Student: The target is a bacterial carrier domain-containing protein, possibly just one domain of it: MHDKLVLLFADELDVDPATLNDASSPDTVDSWDSLAAMRLVAAIETVFSVSLSARDVMRMRTIGIAREVLQAKGADI

The starting nanobody, numbered sequentially, is: QLQLVESGGGLVQAGGSMRLSCAASRNDGIFSDGWHRQAPGKQRELVAKIFLGSTRYADSVKGRFTISRDNTKNTVYLQMNSLKVEDTAVYYCAARDEDGAGRYWGQGTQVTVSS

In silico complex, binder last:
Amino acid sequence: MHDKLVLLFADELDVDPATLNDASSPDTVDSWDSLAAMRLVAAIETVFSVSLSARDVMRMRTIGIAREVLQAKGADI
Amino acid sequence: QLQLVESGGGLVQAGGSMRLSCAASRNDGIFSDGWHRQAPGKQRELVAKIFLGSTRYADSVKGRFTISRDNTKNTVYLQMNSLKVEDTAVYYCAARDEDGAGRYWGQGTQVTVSS
Repeated sequence: MHDKLVLLFADELDVDPATLNDASSPDTVDSWDSLAAMRLVAAIETVFSVSLSARDVMRMRTIGIAREVLQAKGADI
Repeated sequence: QLQLVESGGGLVQAGGSMRLSCAASRNDGIFSDGWHRQAPGKQRELVAKIFLGSTRYADSVKGRFTISRDNTKNTVYLQMNSLKVEDTAVYYCAARDEDGAGRYWGQGTQVTVSS
């Protein structure tokens, strides 16, 4: 039903997956604070077996951009 | 509804081992499950979880605790080794499915580590 990336964000941010989409950001999701952002980076690296550079992390302002970064790294998304 | 039933808690000496089990009434749609704990006077904290096959642990338990899942029994295990007094807490099994807004919780099982 929901893709793996949306479920990962829902789990880390403790929100209903149905409320998330590629436009979701720290501005639209209250629980997406700086500590959550660091947990999300760690979770993405573990779940998708990728390494995220500081530049990657700074670019990942929305779920949609995170999807683009992961696709560029060849993750199974 | 998803029902979660914990078992395996009790009293154990420091340095000892204990295994907790969490049997789920179903597993369709479950994308995240694991264990949380709450010590007296503290907030509930994540201990270990499995997200679609990937495991993650709290720093305080890494190397001592192991989470695993038996999909044929719809059961999640927490193997706790080298137990410390500070591991004393009520341990809660938790799970999320895709249809729910939040986590389903078990009623908790007390783990008491004596010195």

Tutor: All structures and outcomes here are computed predictions, untested by experiment.

Student: The binder's Ser32 hydrogen-bonds to target Asp11, while its Glu98 bonds to the target's His2 backbone and rests against Leu7. Does S32F/E98V leave predicted binding better or worse?

Tutor: Far worse, with no reliable binding pose. Losing both hydrogen bonds or crowding Asp11 could explain it. The starting design remains the current lead.

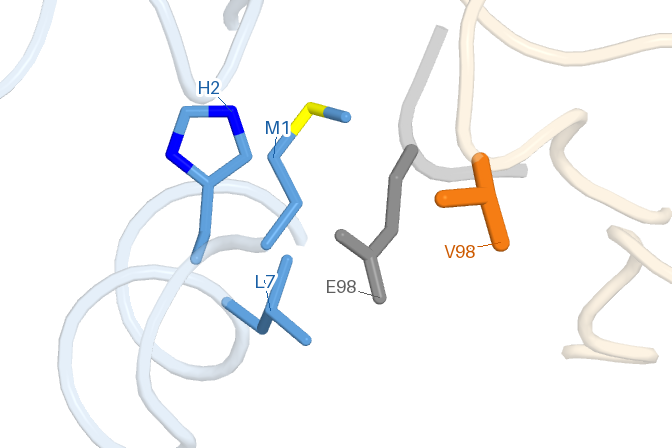
E98V is overlaid on the earlier pose near target His2 and Leu7, with the old side chain gray, the new orange and target residues blue. Only one of the repeated predictions is pictured each time, with dashes for its possible hydrogen bonds; the text counts only contacts that most of the models share.

Student: Binder Arg96 bonds to the target backbone at Ala10 and Val15, and binder Arg103 forms salt bridges with target Asp11 and Asp14. Does R96W/R103H send predicted binding up, down or flat?

Tutor: Down. Trp96 lies against target Asp11 and Asp14 through Pro17, and His103 hydrogen-bonds to Asp14. Removing two positive charges probably suits this acidic patch poorly.

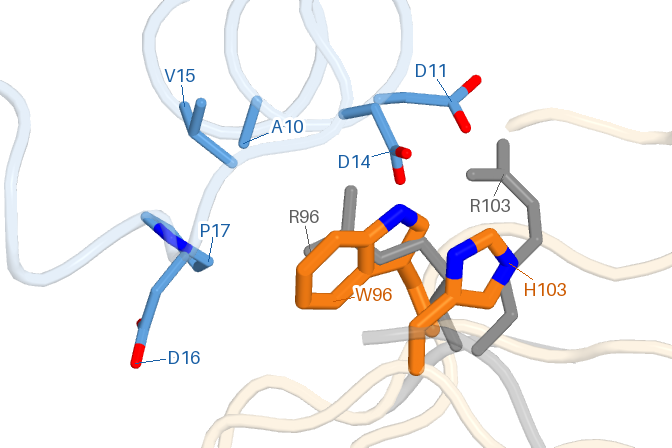
R96W/R103H is shown with target Asp11 and the loop from Asp14 to Pro17.

Student: Binder Phe51 sits against target Leu7, Leu8, Asp11 and Val47. Is modelled binding enhanced by F51Y?

Tutor: No, diminished. Tyr51 hydrogen-bonds to target Glu12 but leaves both leucines, and binder Arg96 loses its backbone bonds. The hydroxyl may draw the ring away from a nonpolar site.

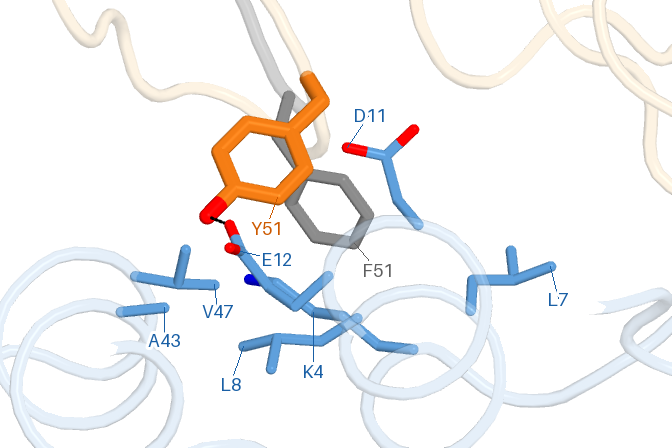
F51Y is shown with target Leu7, Leu8, Asp11, Glu12 and Val47.

Student: Binder Phe31 touches target Leu7, Asp11 and Pro17. Suppose F31L were present. Would we expect a poorer binder?

Tutor: Yes, a poorer one is predicted. Leu31 reaches only Leu7, suggesting that the broad ring covers this surface better.

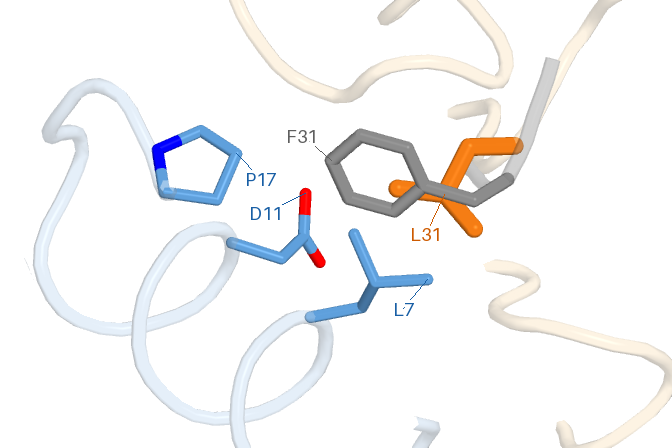
F31L is shown with target Leu7, Asp11 and Pro17.

Student: Binder Gly100 grazes target Asp16 and Pro17, and binder Arg103 pairs with target Asp11 and Asp14. Does G100E/R103H make predicted binding less effective?

Tutor: No, about equally effective, so the current lead stays. Glu100 finds no lasting contact, and His103 bonds to Asp14. Binder Arg96 gains a salt bridge to Asp11, which may compensate.

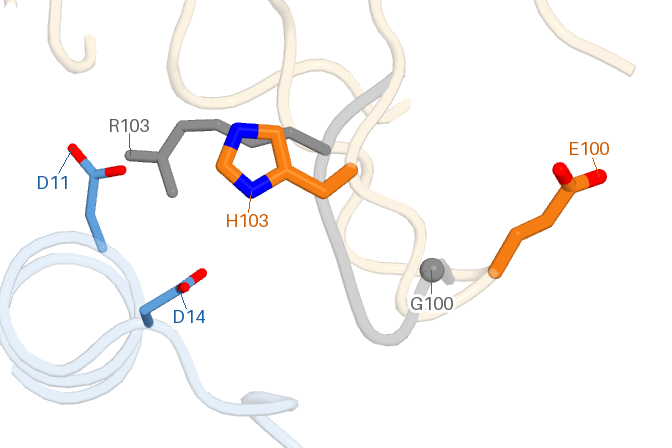
G100E/R103H is shown with target Asp11 and Asp14.

Student: F51M/R96L replaces the ring against target Leu7, Leu8, Asp11 and Val47, and the arginine holding the target backbone. Is it likely to harm binding?

Tutor: Yes, it is predicted to be harmful. The pose shifts, with Met51 touching only Asp11 and Leu96 meeting target Leu7, Asp11 and Pro17. Lost nonpolar packing and lost hydrogen bonds may both contribute.

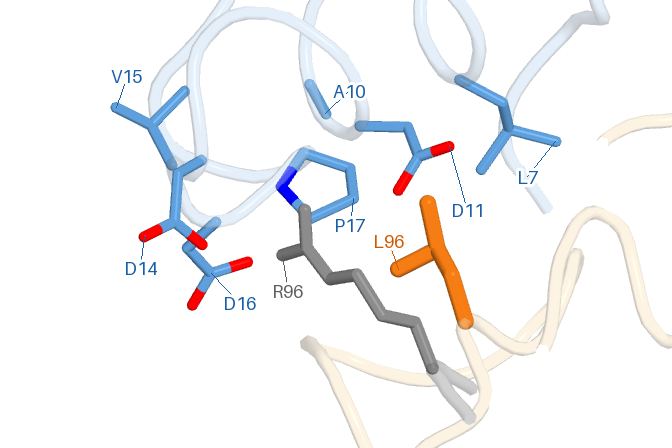
R96L is shown with target Leu7, Ala10, Asp11, Val15 and Pro17.

Student: Binder Ser32 bonds to target Asp11, and binder Thr55 brushes target Thr46. Tell me whether S32D/T55G leaves modelled binding better or worse.

Tutor: Far worse, and no dependable pose emerges. Asp32 would probably repel Asp11, though glycine could also loosen the binder's CDR2 loop.

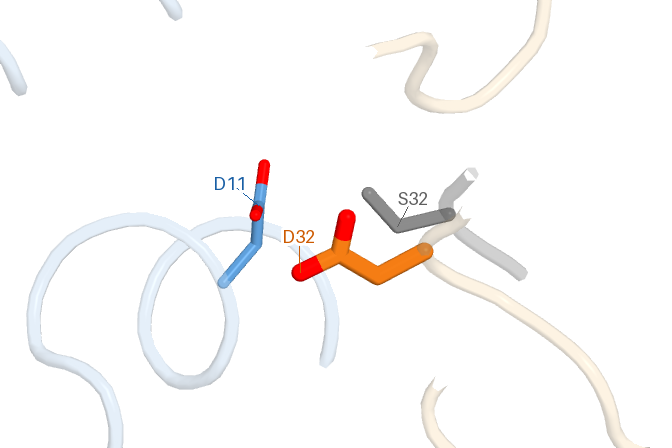
S32D is shown with target Asp11.

Student: F51L again replaces the ring touching target Leu7, Leu8, Asp11 and Val47. Up, down or flat for predicted binding?

Tutor: Up, making this variant the current lead. Leu51 keeps all but Leu7. Binder Leu52 gains Leu8 and Val47, and binder Ser54 bonds to the target's Thr46 backbone, although some contacts elsewhere lapse. A smaller nonpolar side chain may let CDR2 settle against the target helices.

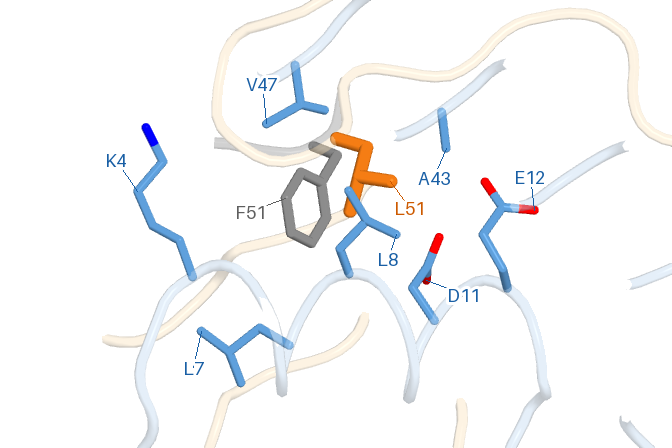
F51L is shown with target Leu7, Leu8, Asp11 and Val47.

Student: Binder Gly53 has no stable contact, while binder Arg56 forms a salt bridge with target Glu12 and touches Ala43. Is computed binding enhanced by G53E/R56L?

Tutor: Yes, enhanced, and both substitutions join the current lead. Leu56 lies against target Ala43 and Thr46, while Glu53 stays unengaged. Nonpolar packing may outweigh losing the salt bridge and binder Ser54's hydrogen bond, but neither substitution is tested alone.

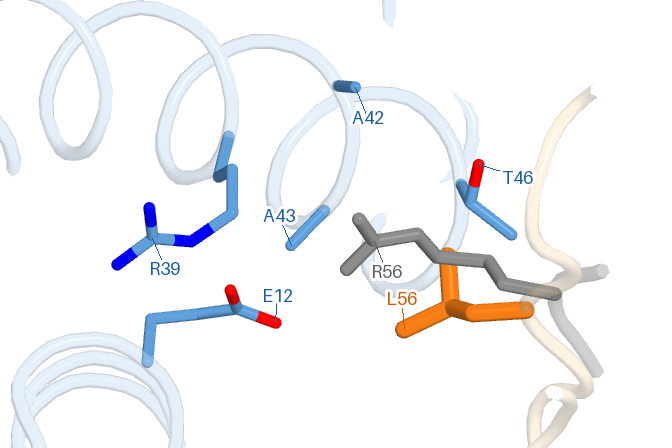
R56L is shown with target Glu12, Ala43 and Thr46.

Student: Binder Phe31 now touches target Leu7 and Asp11. Suppose F31L were present in this setting. Would the predicted binding be poorer?

Tutor: Yes, poorer again. Leu31 keeps only Leu7, and binder Ser32, Leu51 and Leu52 each lose some packing. The ring may help seat its neighbors.

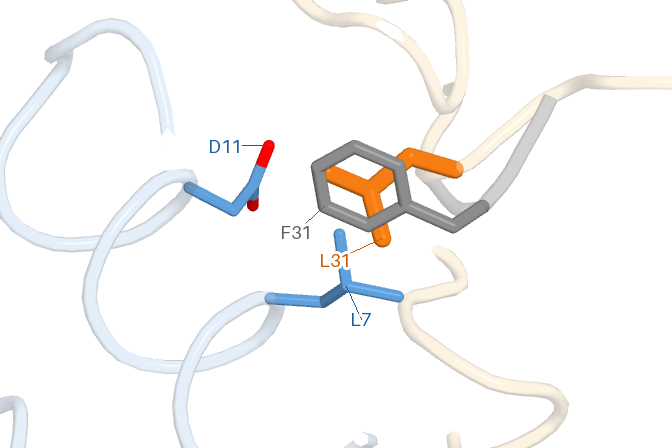
F31L is shown with target Leu7 and Asp11.

Student: Binder Asp33 has no regular partner on the target, and binder Ala101 touches target Asp16. Does D33I/A101H render the modelled binder less effective?

Tutor: No, more effective in the prediction, and both substitutions are carried forward. Neither new residue holds a target contact, so the contacts don't explain the gain. Removing a negative charge near an acidic target is one possibility.

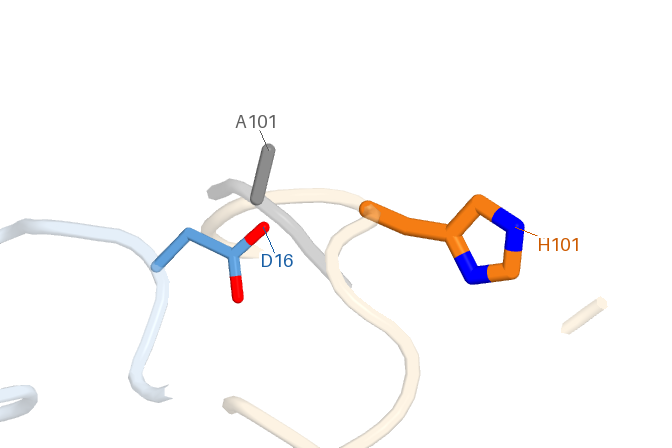
A101H is shown with target Asp16.

Student: Binder Leu52 spans target Lys4, Leu7, Leu8 and Val47, while binder Glu98 bonds to the target's His2 backbone and touches Leu7. Is L52I/E98Y likely to be harmful?

Tutor: Yes, harm is predicted. Ile52 retains only Lys4, and Tyr98 touches His2 and Leu7 without the hydrogen bond. Isoleucine branches closer to the backbone and may fit poorly, though either substitution could be responsible.

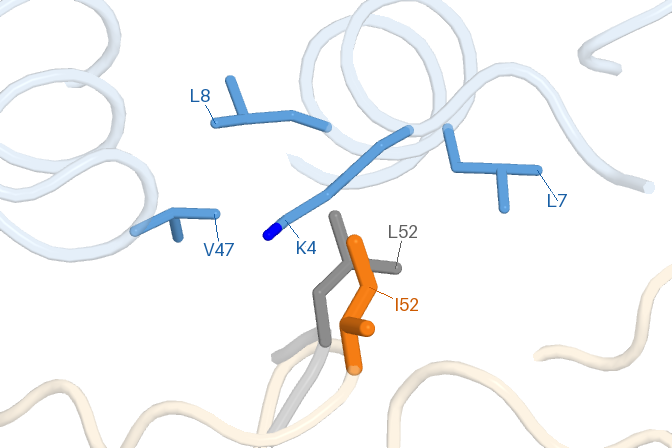
L52I is shown with target Lys4, Leu7, Leu8 and Val47.

Student: Binder Leu51 contacts target Leu8, Asp11 and Val47. Is L51V predicted to bind better or worse than the current lead?

Tutor: Far worse. Val51 reaches only Val47, and binder Leu52 loses target Leu7 and Leu8. Valine seems too short, so shrinking this side chain helps only up to a point.

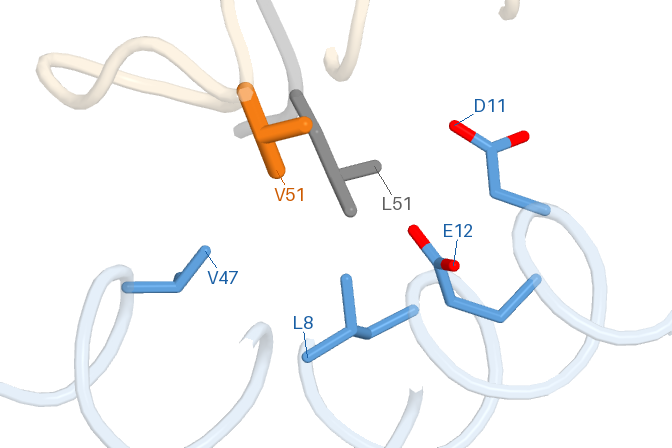
L51V is shown with target Leu8, Asp11 and Val47.

Student: Binder Ser32 bonds to target Asp11, and binder Arg96 now pairs with target Asp11 and Asp14 while bonding to the Val15 backbone. Is expected binding up, down or flat with S32D/R96N?

Tutor: Sharply down, with no trustworthy pose. Adding a negative charge and removing a positive one beside Asp11 probably turns attraction into repulsion.

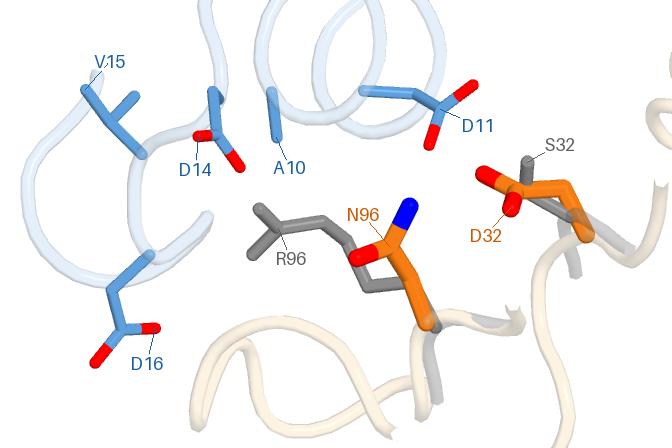
S32D/R96N is overlaid on the earlier pose near target Asp11, Asp14 and Val15.

Student: Binder Ser54 rests on target Val47, and binder Thr55 skims target Thr46. Does S54Y/T55I enhance predicted binding?

Tutor: No, it is greatly diminished. The new residues keep those contacts, but binder Leu51 and Leu52 lose Val47, and binder Arg96 loses its salt bridge to target Asp11. The added bulk may wedge the surfaces apart.

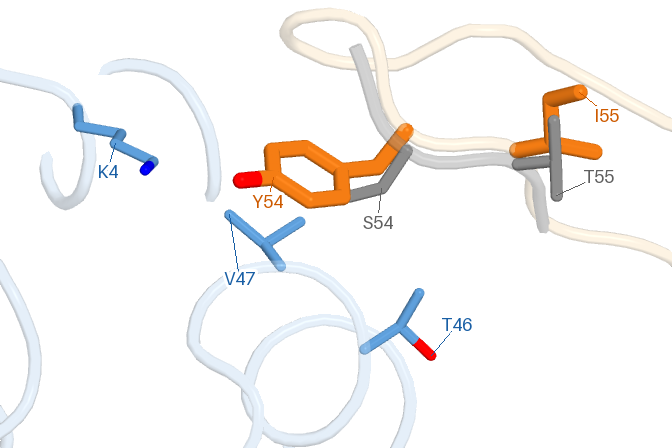
S54Y/T55I is shown with target Lys4, Thr46 and Val47.

Student: Binder Lys49 forms salt bridges with target Asp11 and Glu12, and binder Gly100 grazes target Asp16. With K49I/G100R, would we expect a poorer binder?

Tutor: Yes, a much poorer one is predicted. Ile49 hardly reaches either acid, and Arg100 finds no steady partner. The lost salt bridges are the likely cause, suggesting that positive charge must be well placed to help.

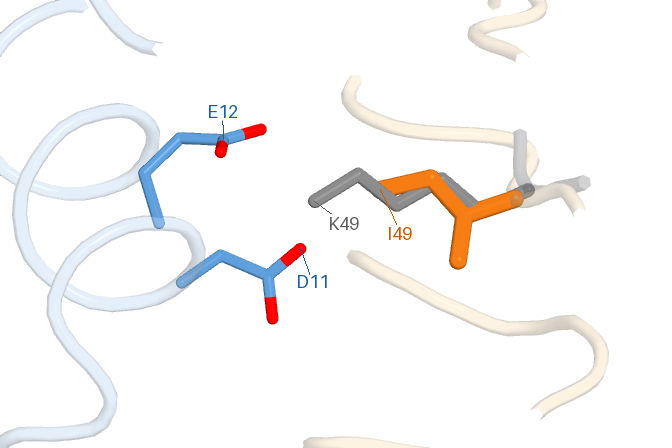
K49I is shown with target Asp11 and Glu12.

Student: Binder Arg96 holds target Asp11, Asp14 and the Val15 backbone. Does R96H render computed binding less effective?

Tutor: No, about equally effective, and the current lead keeps arginine. His96 touches target Ala10 and hydrogen-bonds to Asp11 and the Val15 backbone. These bonds apparently stand in for the salt bridges.

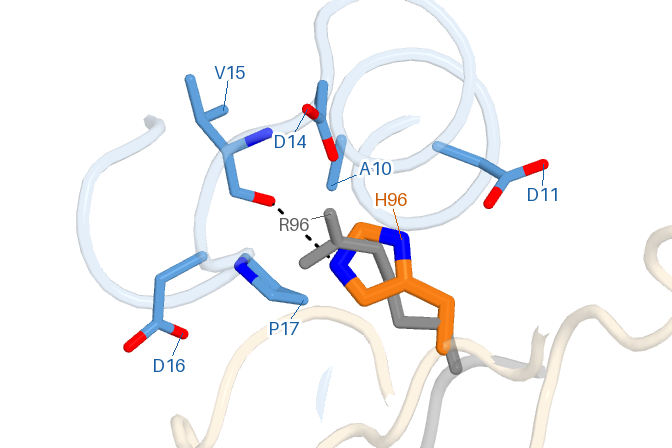
R96H is shown with target Ala10, Asp11, Asp14 and Val15.

Student: F31L/R96Q replaces that same arginine and the ring against target Leu7 and Asp11. Is it likely to be harmful?

Tutor: Yes, the predicted harm is large. Leu31 keeps both contacts, but Gln96 only brushes the acidic patch. F31L alone costs less in earlier leads, so losing position 96's polar bonds probably adds to the damage.

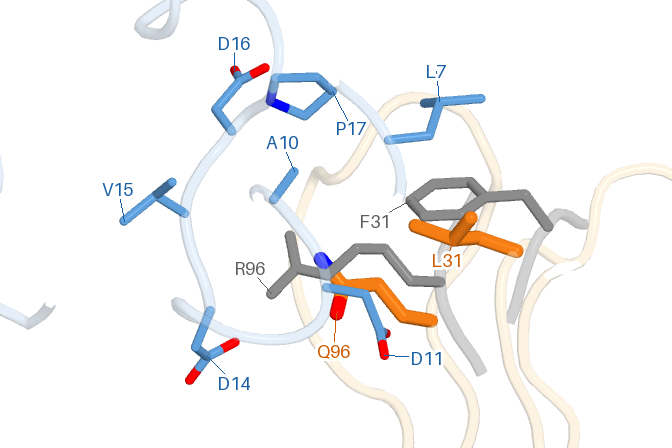
F31L/R96Q is shown with target Leu7, Ala10, Asp11, Asp14 and Val15.

Student: Binder Phe31 lies on target Leu7 and Asp11, and binder Gly100 just reaches target Asp16. Does F31K/G100R leave predicted binding better or worse?

Tutor: Far worse, with no convincing pose. Lysine probably cannot replace the ring's packing, even beside an acid, although Arg100 may share the blame.

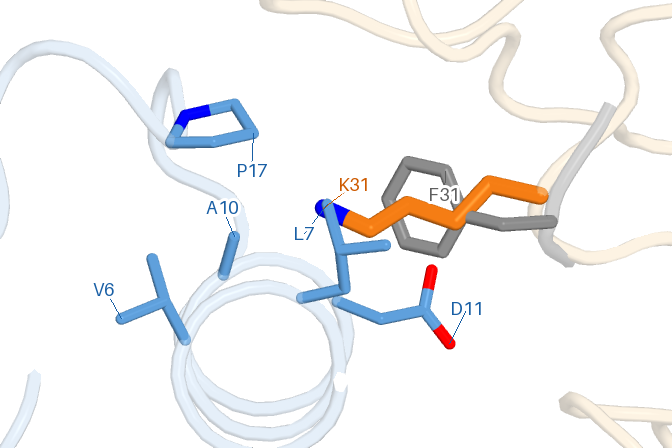
F31K is overlaid on the earlier pose near target Leu7, Asp11 and Pro17.

Student: Which design ranks best overall?

Tutor: The one carrying D33I/F51L/G53E/R56L/A101H. It has a confidently modelled interface and is predicted to bind far better than the start. Its sequence is: QLQLVESGGGLVQAGGSMRLSCAASRNDGIFSIGWHRQAPGKQRELVAKILLESTLYADSVKGRFTISRDNTKNTVYLQMNSLKVEDTAVYYCAARDEDGHGRYWGQGTQVTVSS

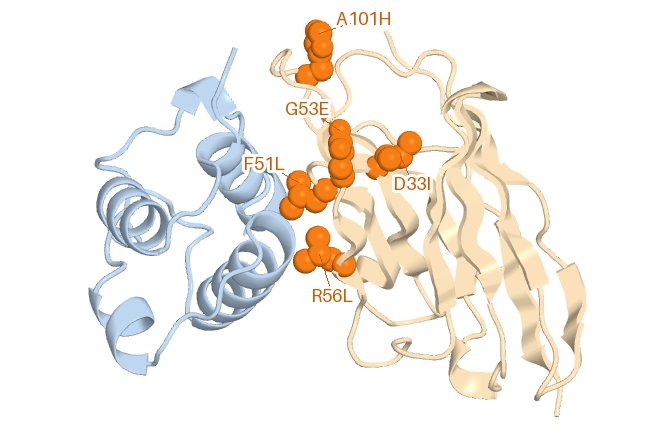
The final complex shows the target in pale blue and the binder in pale orange, with substituted side chains as orange spheres.

Student: What does this target want from a binder?

Tutor: The predictions favor polar partners for the target's Asp11, Glu12 and Asp14. On the binder, that means a small hydrogen-bonding Ser32, a positive Lys49, and arginine or histidine at 96. Binder Arg103 adds salt bridges, though histidine appears tolerable there while Arg96 remains.

They also favor well-fitted nonpolar side chains: binder Phe31 over target Leu7, and leucines at binder positions 51 and 52 against target Leu8 and Val47, with a small Ser54 alongside. Binder Leu56 extends this packing to target Ala43 and Thr46, though it, Glu53, Ile33 and His101 are supported only as parts of pairs.

The predictions disfavor losing the ring at binder position 31 or placing valine or tyrosine at 51. Paired substitutions also warn against acid or bulk at 32, removing the charge at 49, and enlarging 54 and 55 together.